# Side-chain edits in a minibinder against a tail assembly chaperone

The target was a tail assembly chaperone, possibly a single domain of it.

Target sequence: MSNKPWLKKKDERVINVMGAEITLKKISFGDSRNAIQQAFQVDPFTKKSTVDATLLGVLRALYQIKDWNLTDEEGNKLPITLDTFDNLLDEDFVSQIIKEVQEISDEVKAEEKK

Starting binder sequence: NLALLRALSEENREFIKVLIEAVEDFAEKNGRDPEEVIKALEKAKNMQEFFDALFEWFDENGDPDDLFDVFDAVIAKMKQ

Co-folded model of the target and the binder:
């Protein structure tokens, strides 16, 4: 139950990944644009344009995370950023988050098309 | 031909051609006329204008998730 029942109810999902509670959101157009612009790369020497497939997939999942209960050893909430995924969290745990976030997103999208 | 293709280096022309193909494929799969999206893109003079027009078209005519699918297709086409 929301702590503020007088506000509009938001369509939020909470999932559990290896004991962590993760609150999901729908990705916005701005997030999609930002992710693609970050993944788009031009090699400064060859001038070739490419899309970093790994970064694109990570950002797709990351931008669907609204909140989580992950903390450091001192109890400080970890920021929801690429830096946290790259430098603070275990690689297998990050992989599982990305997998489960995208699986839920795919299920929601399929249900909306019905 | 898009004016952007004449303005680009050879390397960027290939990327844009592949991206246009992916967008056309997406439009056809979703029952849309590919020329509609190309018409929106044709006046772009540089990569930033091209991406702005592309994103605007998808904002009006698609879902945010659709952009990821299109760029996944670009990645697949460029790996050949």
């Amino acid at each position: 139950m929301s702590n503020k029942p007088w506000l509009k109810k938001k369509d939020e999902r909470v999932i559990n990944v290896m004991g962590a509670e993760i609150t999901l959101k729908k990705i916005s157009f701005g997030d999609s644009r930002n992710a693609i612009q970050q993944a788009f790369q031009v090699d400064p020497f060859t001038k070739k344009s490419t899309v970093d497939a790994t970064l694109l997939g990570v950002l797709r999942a990351l931008y669907q995370i609204k909140d989580w209960n992950l903390t450091d050893e001192e109890g400080n909430k970890l920021p929801i950023t690429l830096d946290t995924f790259d430098n603070l969290l275990d690689e297998d745990f990050v992989s599982q988050i990305i997998k489960e976030v995208q699986e839920i997103s795919d299920e929601v999208k399929a249900e909306e098309k019905k | 031909n898009l004016a952007l293709l004449r303005a680009l280096s050879e390397e960027n022309r290939e990327f844009i051609k592949v991206l246009i193909e992916a967008v056309e494929d997406f439009a056809e799969k979703n029952g849309r006329d590919p020329e509609e999206v190309i018409k929106a893109l044709e006046k772009a003079k540089n990569m930033q204008e091209f991406f702005d027009a592309l994103f605007e078209w998808f904002d009006e005519n698609g879902d945010p998730d659709d952009l990821f699918d299109v760029f996944d297709a670009v990645i697949a086409k460029m790996k050949q």

All structures here were generated by a model, and every effect on binding was predicted by scoring them rather than measured.

## 1. Phe68 to Met

The starting binder served as the first template, meaning the best design so far. Its Phe68, in helix 4, was changed to Met. The ring had nestled among target Ile27, Ser32, Ala35, Leu56 and Arg60.

The design scored below the template. Methionine reached Ile36 but left Ile27 and Ala35, and binder Phe71 lost target Val51. A narrow, flexible chain probably filled this broad pocket less completely than a ring.

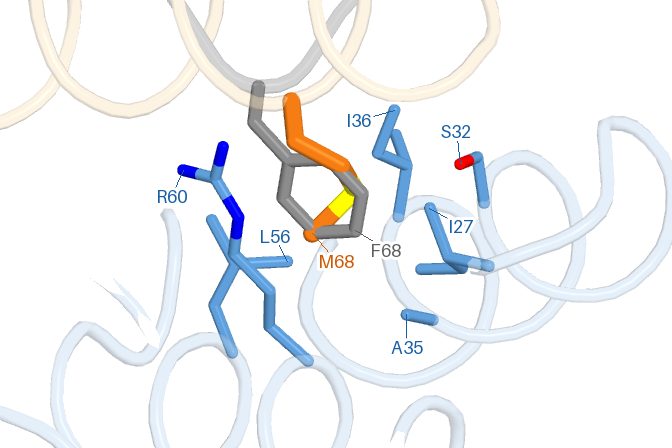
Binder Phe68 (old side chain, gray) to Met (new, orange), with target Ile27, Ser32, Ala35, Ile36, Leu56 and Arg60 in blue. The close-ups each come from a single predicted structure, whose polar contacts are dashed; the discussion ignores those that don't recur across predictions.

## 2. Phe55 to Gln

Binder Phe55, in helix 3, lay along a target helix at Arg33, Ile36 and Gln37. It was replaced by Gln.

By the model, this design was far less likely to bind, and it could not be placed reliably on the target. A polar amide was presumably a poor cover for Ile36 and the hydrocarbon stems of its neighbours.

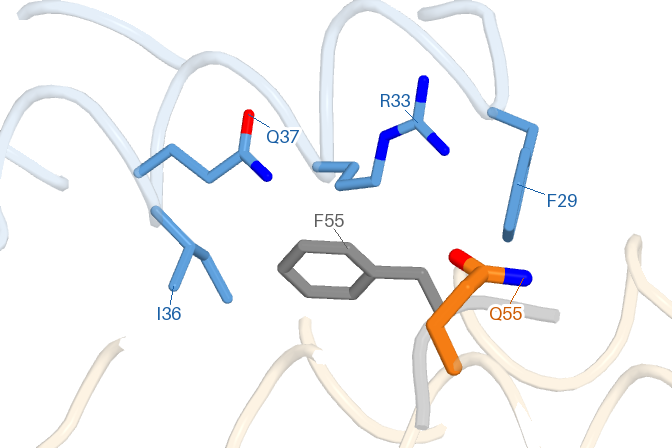
Phe55 to Gln, with target Phe29, Arg33, Ile36 and Gln37.

## 3. Phe55 to Ile

The same binder ring, resting against target Arg33, Ile36 and Gln37, was exchanged for Ile.

This design fell below the template in score. Isoleucine touched target Phe29 and Arg33 but missed Ile36 and Gln37. New contacts from binder Asp65 to target Arg60 and binder Phe71 to target Leu56 did not compensate. Taken with the glutamine result, this suggested that the position needed both nonpolar character and reach.

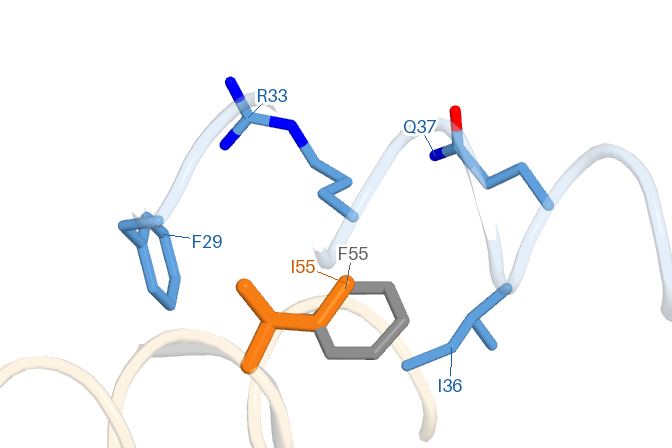
Phe55 to Ile, beside target Phe29, Arg33, Ile36 and Gln37.

## 4. Asp66 to Glu and Phe68 to Ile

In binder helix 4, Asp66 became Glu and Phe68 became Ile. The aspartate had formed a salt bridge with target Lys109, while the ring had occupied the pocket between target Ile27 and Leu56.

The pair scored far below the template, and the model found no dependable arrangement for the complex. Loss of the ring was a plausible cause, since the other edit preserved charge, but neither edit was tested alone.

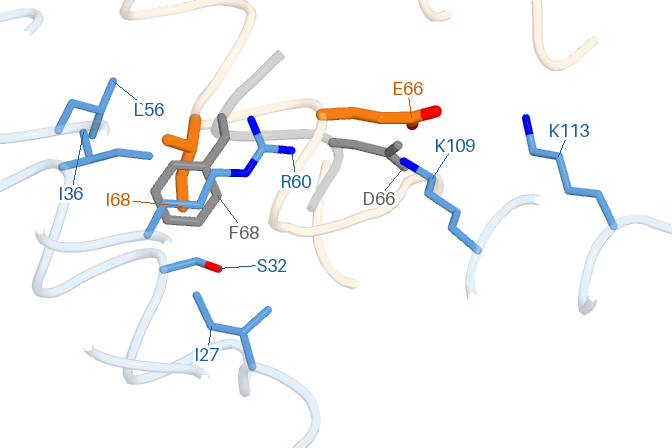
Phe68 to Ile and Asp66 to Glu, laid onto the earlier design's pose, with target Ile27, Ser32, Ile36, Leu56, Arg60, Lys109 and Lys113.

## 5. Phe15 to Ile

Phe15 in binder helix 1, which covered the target's strand residues Phe40, Ser49 and Val51, was changed to Ile.

The model rated the design less likely to bind. Isoleucine retained Phe40 and Ser49 but not Val51. The shorter, branched side chain apparently could not span the whole patch.

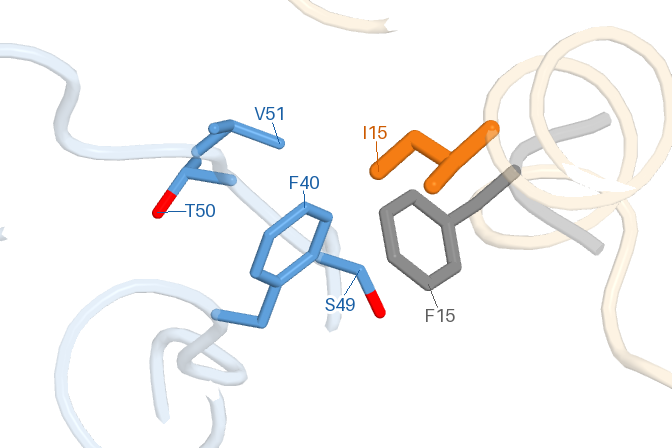
Phe15 to Ile, with target Phe40, Ser49, Thr50 and Val51.

## 6. Phe71 to Met

Methionine replaced binder Phe71, a helix 4 residue that bridged target Ile36 and Val51.

The design scored about level with the template, which was retained. Methionine held Ile36 and gave up Val51. A long nonpolar chain seemed sufficient here, even without aromaticity.

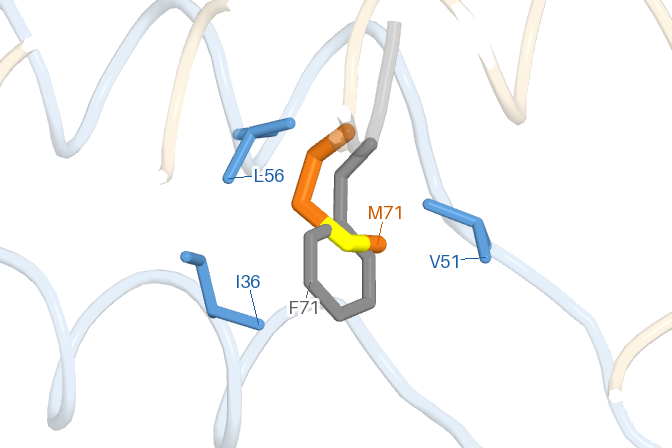
Phe71 to Met, near target Ile36, Val51 and Leu56.

## 7. Met47 to Glu

Binder Met47, in helix 3, leaned against target Phe40 and was changed to Glu.

Binding became less likely, by the model. Glutamate made no lasting contact with the target, and binder Phe55 lost target Gln37. A carboxylate probably favoured water over the aromatic surface that methionine had covered.

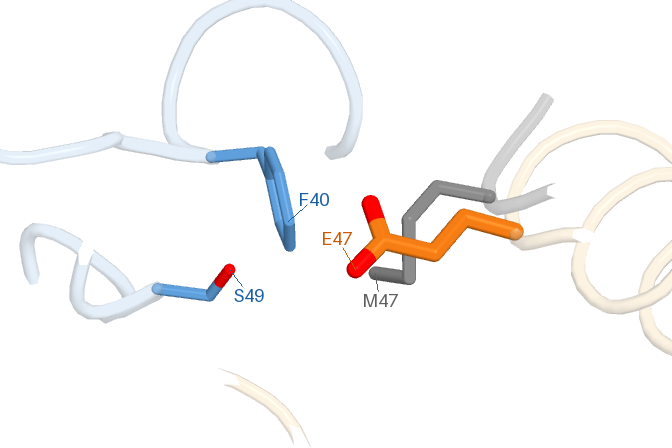
Met47 to Glu, with target Phe40 and Ser49.

## 8. Ile75 to Tyr

Ile75 in binder helix 4 sat against target Val51 and Ala53. This edit put Tyr in its place.

The resulting design scored below the template. Tyrosine kept only Ala53, which suggested that its long, rigid ring fitted these small nonpolar residues less well than compact isoleucine.

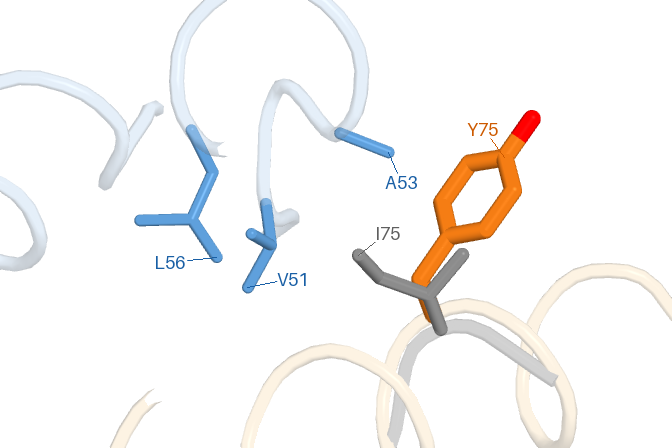
Ile75 to Tyr, beside target Val51, Ala53 and Leu56.

## 9. Glu11 to Gly and Asp63 to Ser

Binder Glu11, in helix 1, was changed to Gly, and Asp63, in a loop, to Ser. The glutamate had rested against target Lys48, whereas the aspartate had no consistent target partner.

This design scored above the template and replaced it, carrying both edits forward. Gly11 only grazed target Lys47, Lys48 and Ser49, and Ser63 brushed target Phe29. Glycine may have let helix 1 approach the target strand, or serine may have suited the loop better. Such faint contacts did not settle the cause, and the edits were never separated.

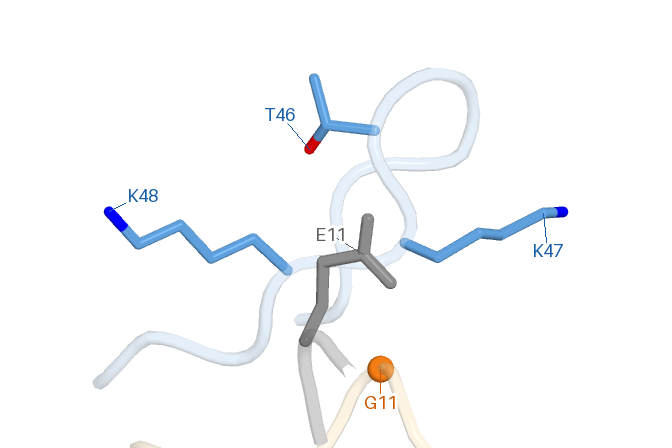
Glu11 to Gly, with target Thr46, Lys47 and Lys48.

## 10. Asp59 to Glu

In the new template, Asp59 of binder helix 3 touched target Phe29 and formed a salt bridge with target Arg33. It was lengthened to Glu.

The model judged this design more likely to bind, and it became the template. Both interactions persisted, while binder Glu14 gained a salt bridge to target Lys48 and binder Leu67 met target Phe29. The extra methylene may have eased the reach to Arg33, and glutamate generally suits helices better than aspartate.

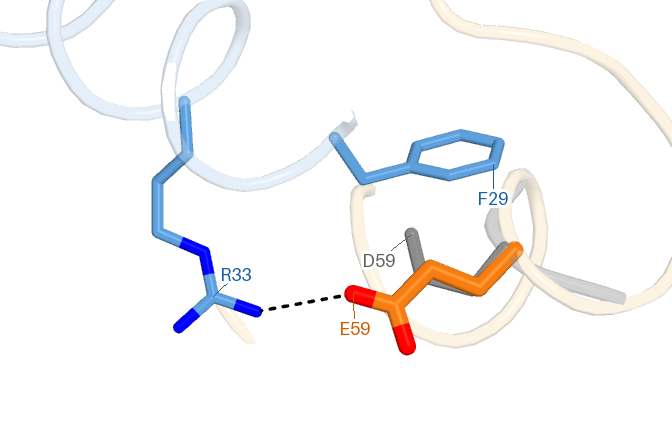
Asp59 to Glu, next to target Phe29 and Arg33.

## 11. Ile75 to Met

Binder Ile75, still adjoining target Val51 and Ala53, was replaced by Met.

The score dropped below the template's. Methionine nevertheless kept both partners and added target Leu56, so the contacts alone did not explain the result. Together with tyrosine, it hinted that a compact, branched shape mattered more than reach.

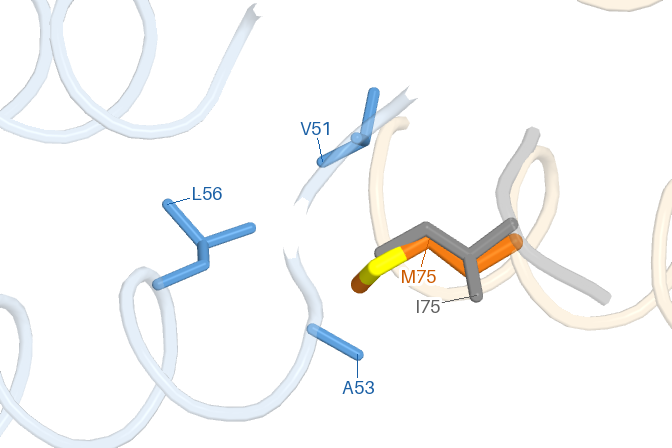
Ile75 to Met, with target Val51, Ala53 and Leu56.

## 12. Asp65 to Tyr and Met78 to Val

Both edits lay in binder helix 4: Asp65 to Tyr and Met78 to Val. The aspartate had paired with target Arg60 and touched Lys109, while the methionine had only skimmed target Ser49.

By the model, the design was less likely to bind. Tyrosine spread over target Ile27, Ser105, Val108 and Lys109, and valine made no stable contact. The salt bridges to Arg60 from binder positions 65 and 69 both disappeared. Their loss may have outweighed the added packing, although valine, a poor helix former, could also have contributed.

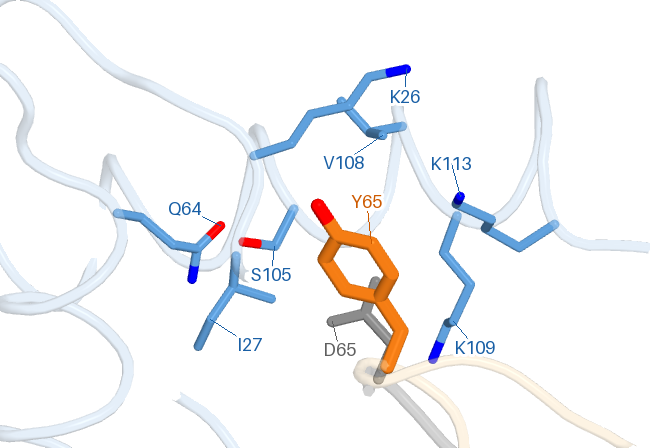
Asp65 to Tyr, among target Lys26, Ile27, Gln64, Ser105, Val108, Lys109 and Lys113.

## 13. Phe68 to Gln

Glutamine was substituted for binder Phe68, the ring enclosed by target Ile27, Ser32, Ala35, Leu56 and Arg60.

The design scored far below the template. Glutamine hydrogen-bonded to Arg60 and lay against it, but abandoned the rest of the pocket. Binder Glu14 and Asp65 also lost their salt bridges, and binder Leu67 left target Phe29. A hydrogen bond at the rim apparently could not replace nonpolar filling.

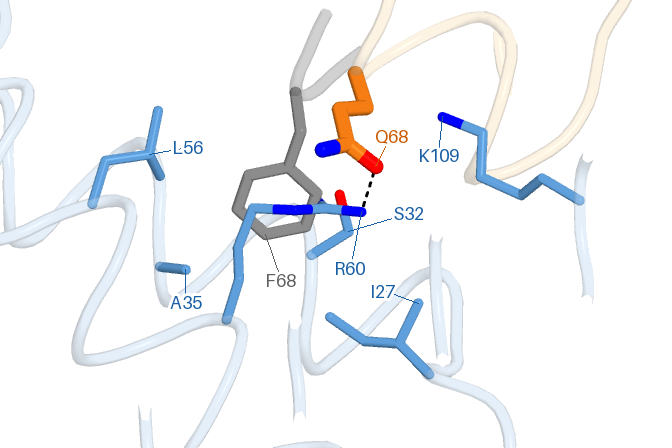
Phe68 to Gln, with target Ile27, Ser32, Ala35, Leu56, Arg60 and Lys109.

## 14. Phe71 to Asn

Binder Phe71, spanning target Ile36 and Val51, was changed to Asn.

The model made this design far less likely to bind and gave it no trustworthy position on the target. Since methionine had been tolerated, the likely problem was a short, polar side chain facing hydrophobic residues, more than the absence of a ring.

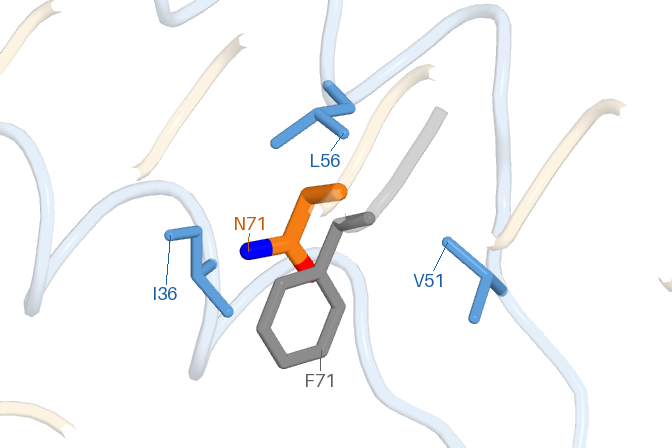
Phe71 to Asn, near target Ile36, Val51 and Leu56.

## 15. Phe68 to Tyr and Phe71 to Ile

Binder Phe68 became Tyr and Phe71 became Ile. The former had filled the pocket by target Ile27 and Leu56, and the latter had covered target Ile36 and Val51.

Together the edits scored far below the template, leaving the binding geometry uncertain. The tyrosine hydroxyl may have crowded the pocket, or isoleucine may have been too short, but their effects could not be separated.

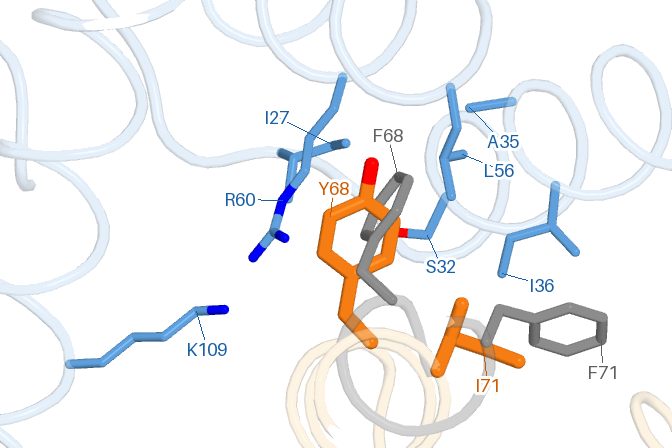
Phe68 to Tyr and Phe71 to Ile, with target Ile27, Ser32, Ala35, Ile36, Leu56, Arg60 and Lys109.

## 16. Leu67 to Thr and Met78 to Phe

In binder helix 4, Leu67 was changed to Thr and Met78 to Phe. The leucine had contacted target Phe29 and Ile36, and the methionine had lightly touched target Ser49.

The design was about as likely to bind, by the model, and neither edit was kept. Threonine hydrogen-bonded to target Ser32, while Phe78 found no regular partner. Binder Phe51 gained target Ile36 and Gln37, and binder Phe55 traded Gln37 for Ser32. Binder Gly11 lost a backbone hydrogen bond to target Ser49, and binder Glu14 its salt bridge. Gains and losses may have roughly cancelled.

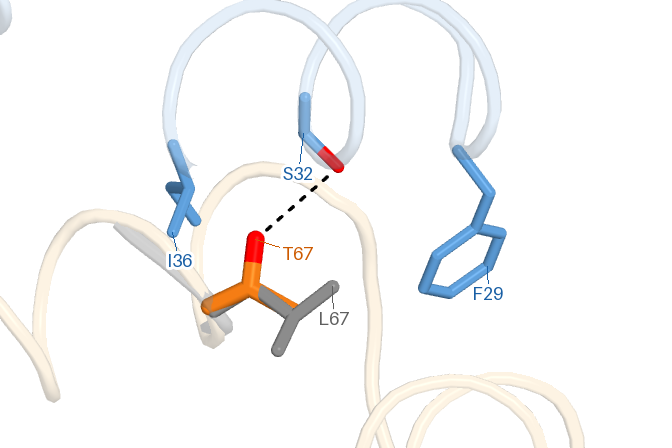
Leu67 to Thr, beside target Phe29, Ser32 and Ile36.

## 17. Phe50 to Val

Phe50 in binder helix 3, which had no persistent contact with the target, was replaced by Val.

This design scored above the template and succeeded it. Valine also stayed clear of the target. Neighbouring binder Phe51 gained target Gln37, while binder Leu67 lost target Ile36 and binder Gly11 lost its backbone hydrogen bond. The benefit was presumably indirect, perhaps through repacking within the binder, and the contacts did not clearly account for it.

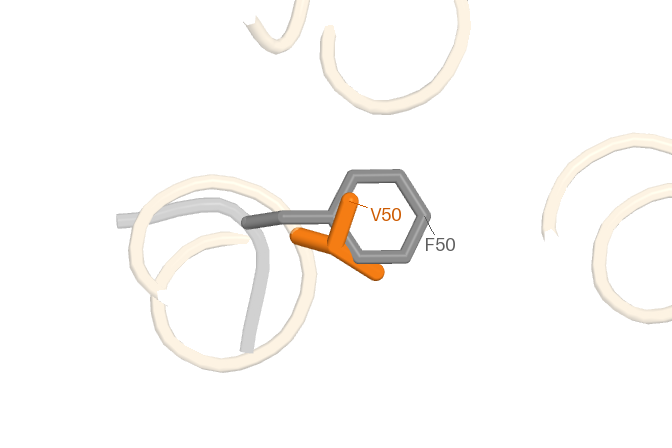
Phe50 to Val, with no target residue near enough to be drawn.

## 18. Phe51 to Met

Binder Phe51, in helix 3, now lay against target Gln37 and Phe40. It was changed to Met.

The model found the design less likely to bind. Methionine kept Gln37 but exchanged Phe40 for Ile36. Binder Phe55 shifted from target Ile36 and Gln37 to Phe29 and Ser32, and binder Phe71 lost target Val51. The ring probably both engaged Phe40 and helped to position the other aromatic residues.

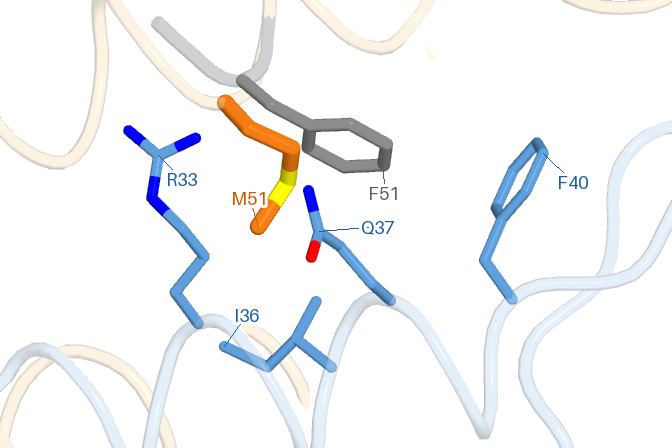
Phe51 to Met, with target Arg33, Ile36, Gln37 and Phe40.

## The best design and the target's preferences

Design 17 was the best overall. It carried Glu11 to Gly, Phe50 to Val, Asp59 to Glu and Asp63 to Ser, and scored far above the starting binder, with a confidently predicted interface.

Final binder sequence: NLALLRALSEGNREFIKVLIEAVEDFAEKNGRDPEEVIKALEKAKNMQEVFDALFEWFEENGSPDDLFDVFDAVIAKMKQ

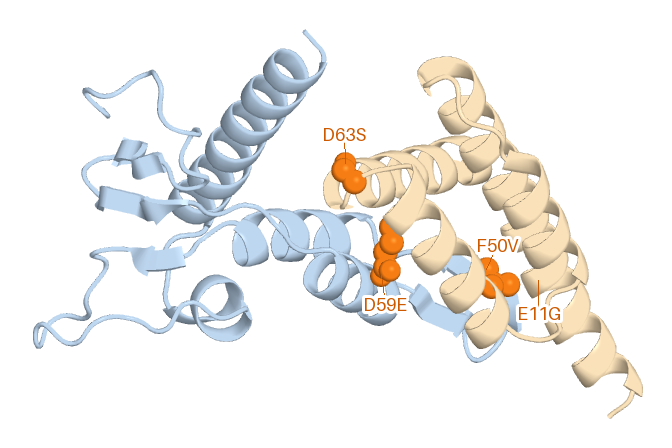
The whole final complex, with the target pale blue, the binder pale orange and the side chains that differ from the start as orange spheres.

The predictions favoured a binder with a closely fitted hydrophobic centre. Phenylalanine was preferred at binder position 68, in the pocket by target Ile27, Ala35 and Leu56, and at 55, over target Arg33, Ile36 and Gln37. Target Phe40 was best covered by binder Phe15, Met47 and Phe51. Position 71 accepted Phe or Met against target Ile36, whereas 75 favoured compact Ile against target Val51 and Ala53.

Around this centre, the favoured design set acids against the target's basic residues: binder Glu59 with Arg33, Asp65, Asp69 and Asp72 with Arg60, and Asp66 and Asp69 with Lys109. Most of these pairings were not tested individually. Binder Asn12 also hydrogen-bonded to target Ser49.

The predicted gains came from the margins of the interface and from a position outside it. The predictions argued most strongly against polar side chains at binder positions 55, 68 and 71, and also against a charge at 47, shorter or narrower substitutes for the rings at 15, 51, 55 and 68, and longer side chains at 75.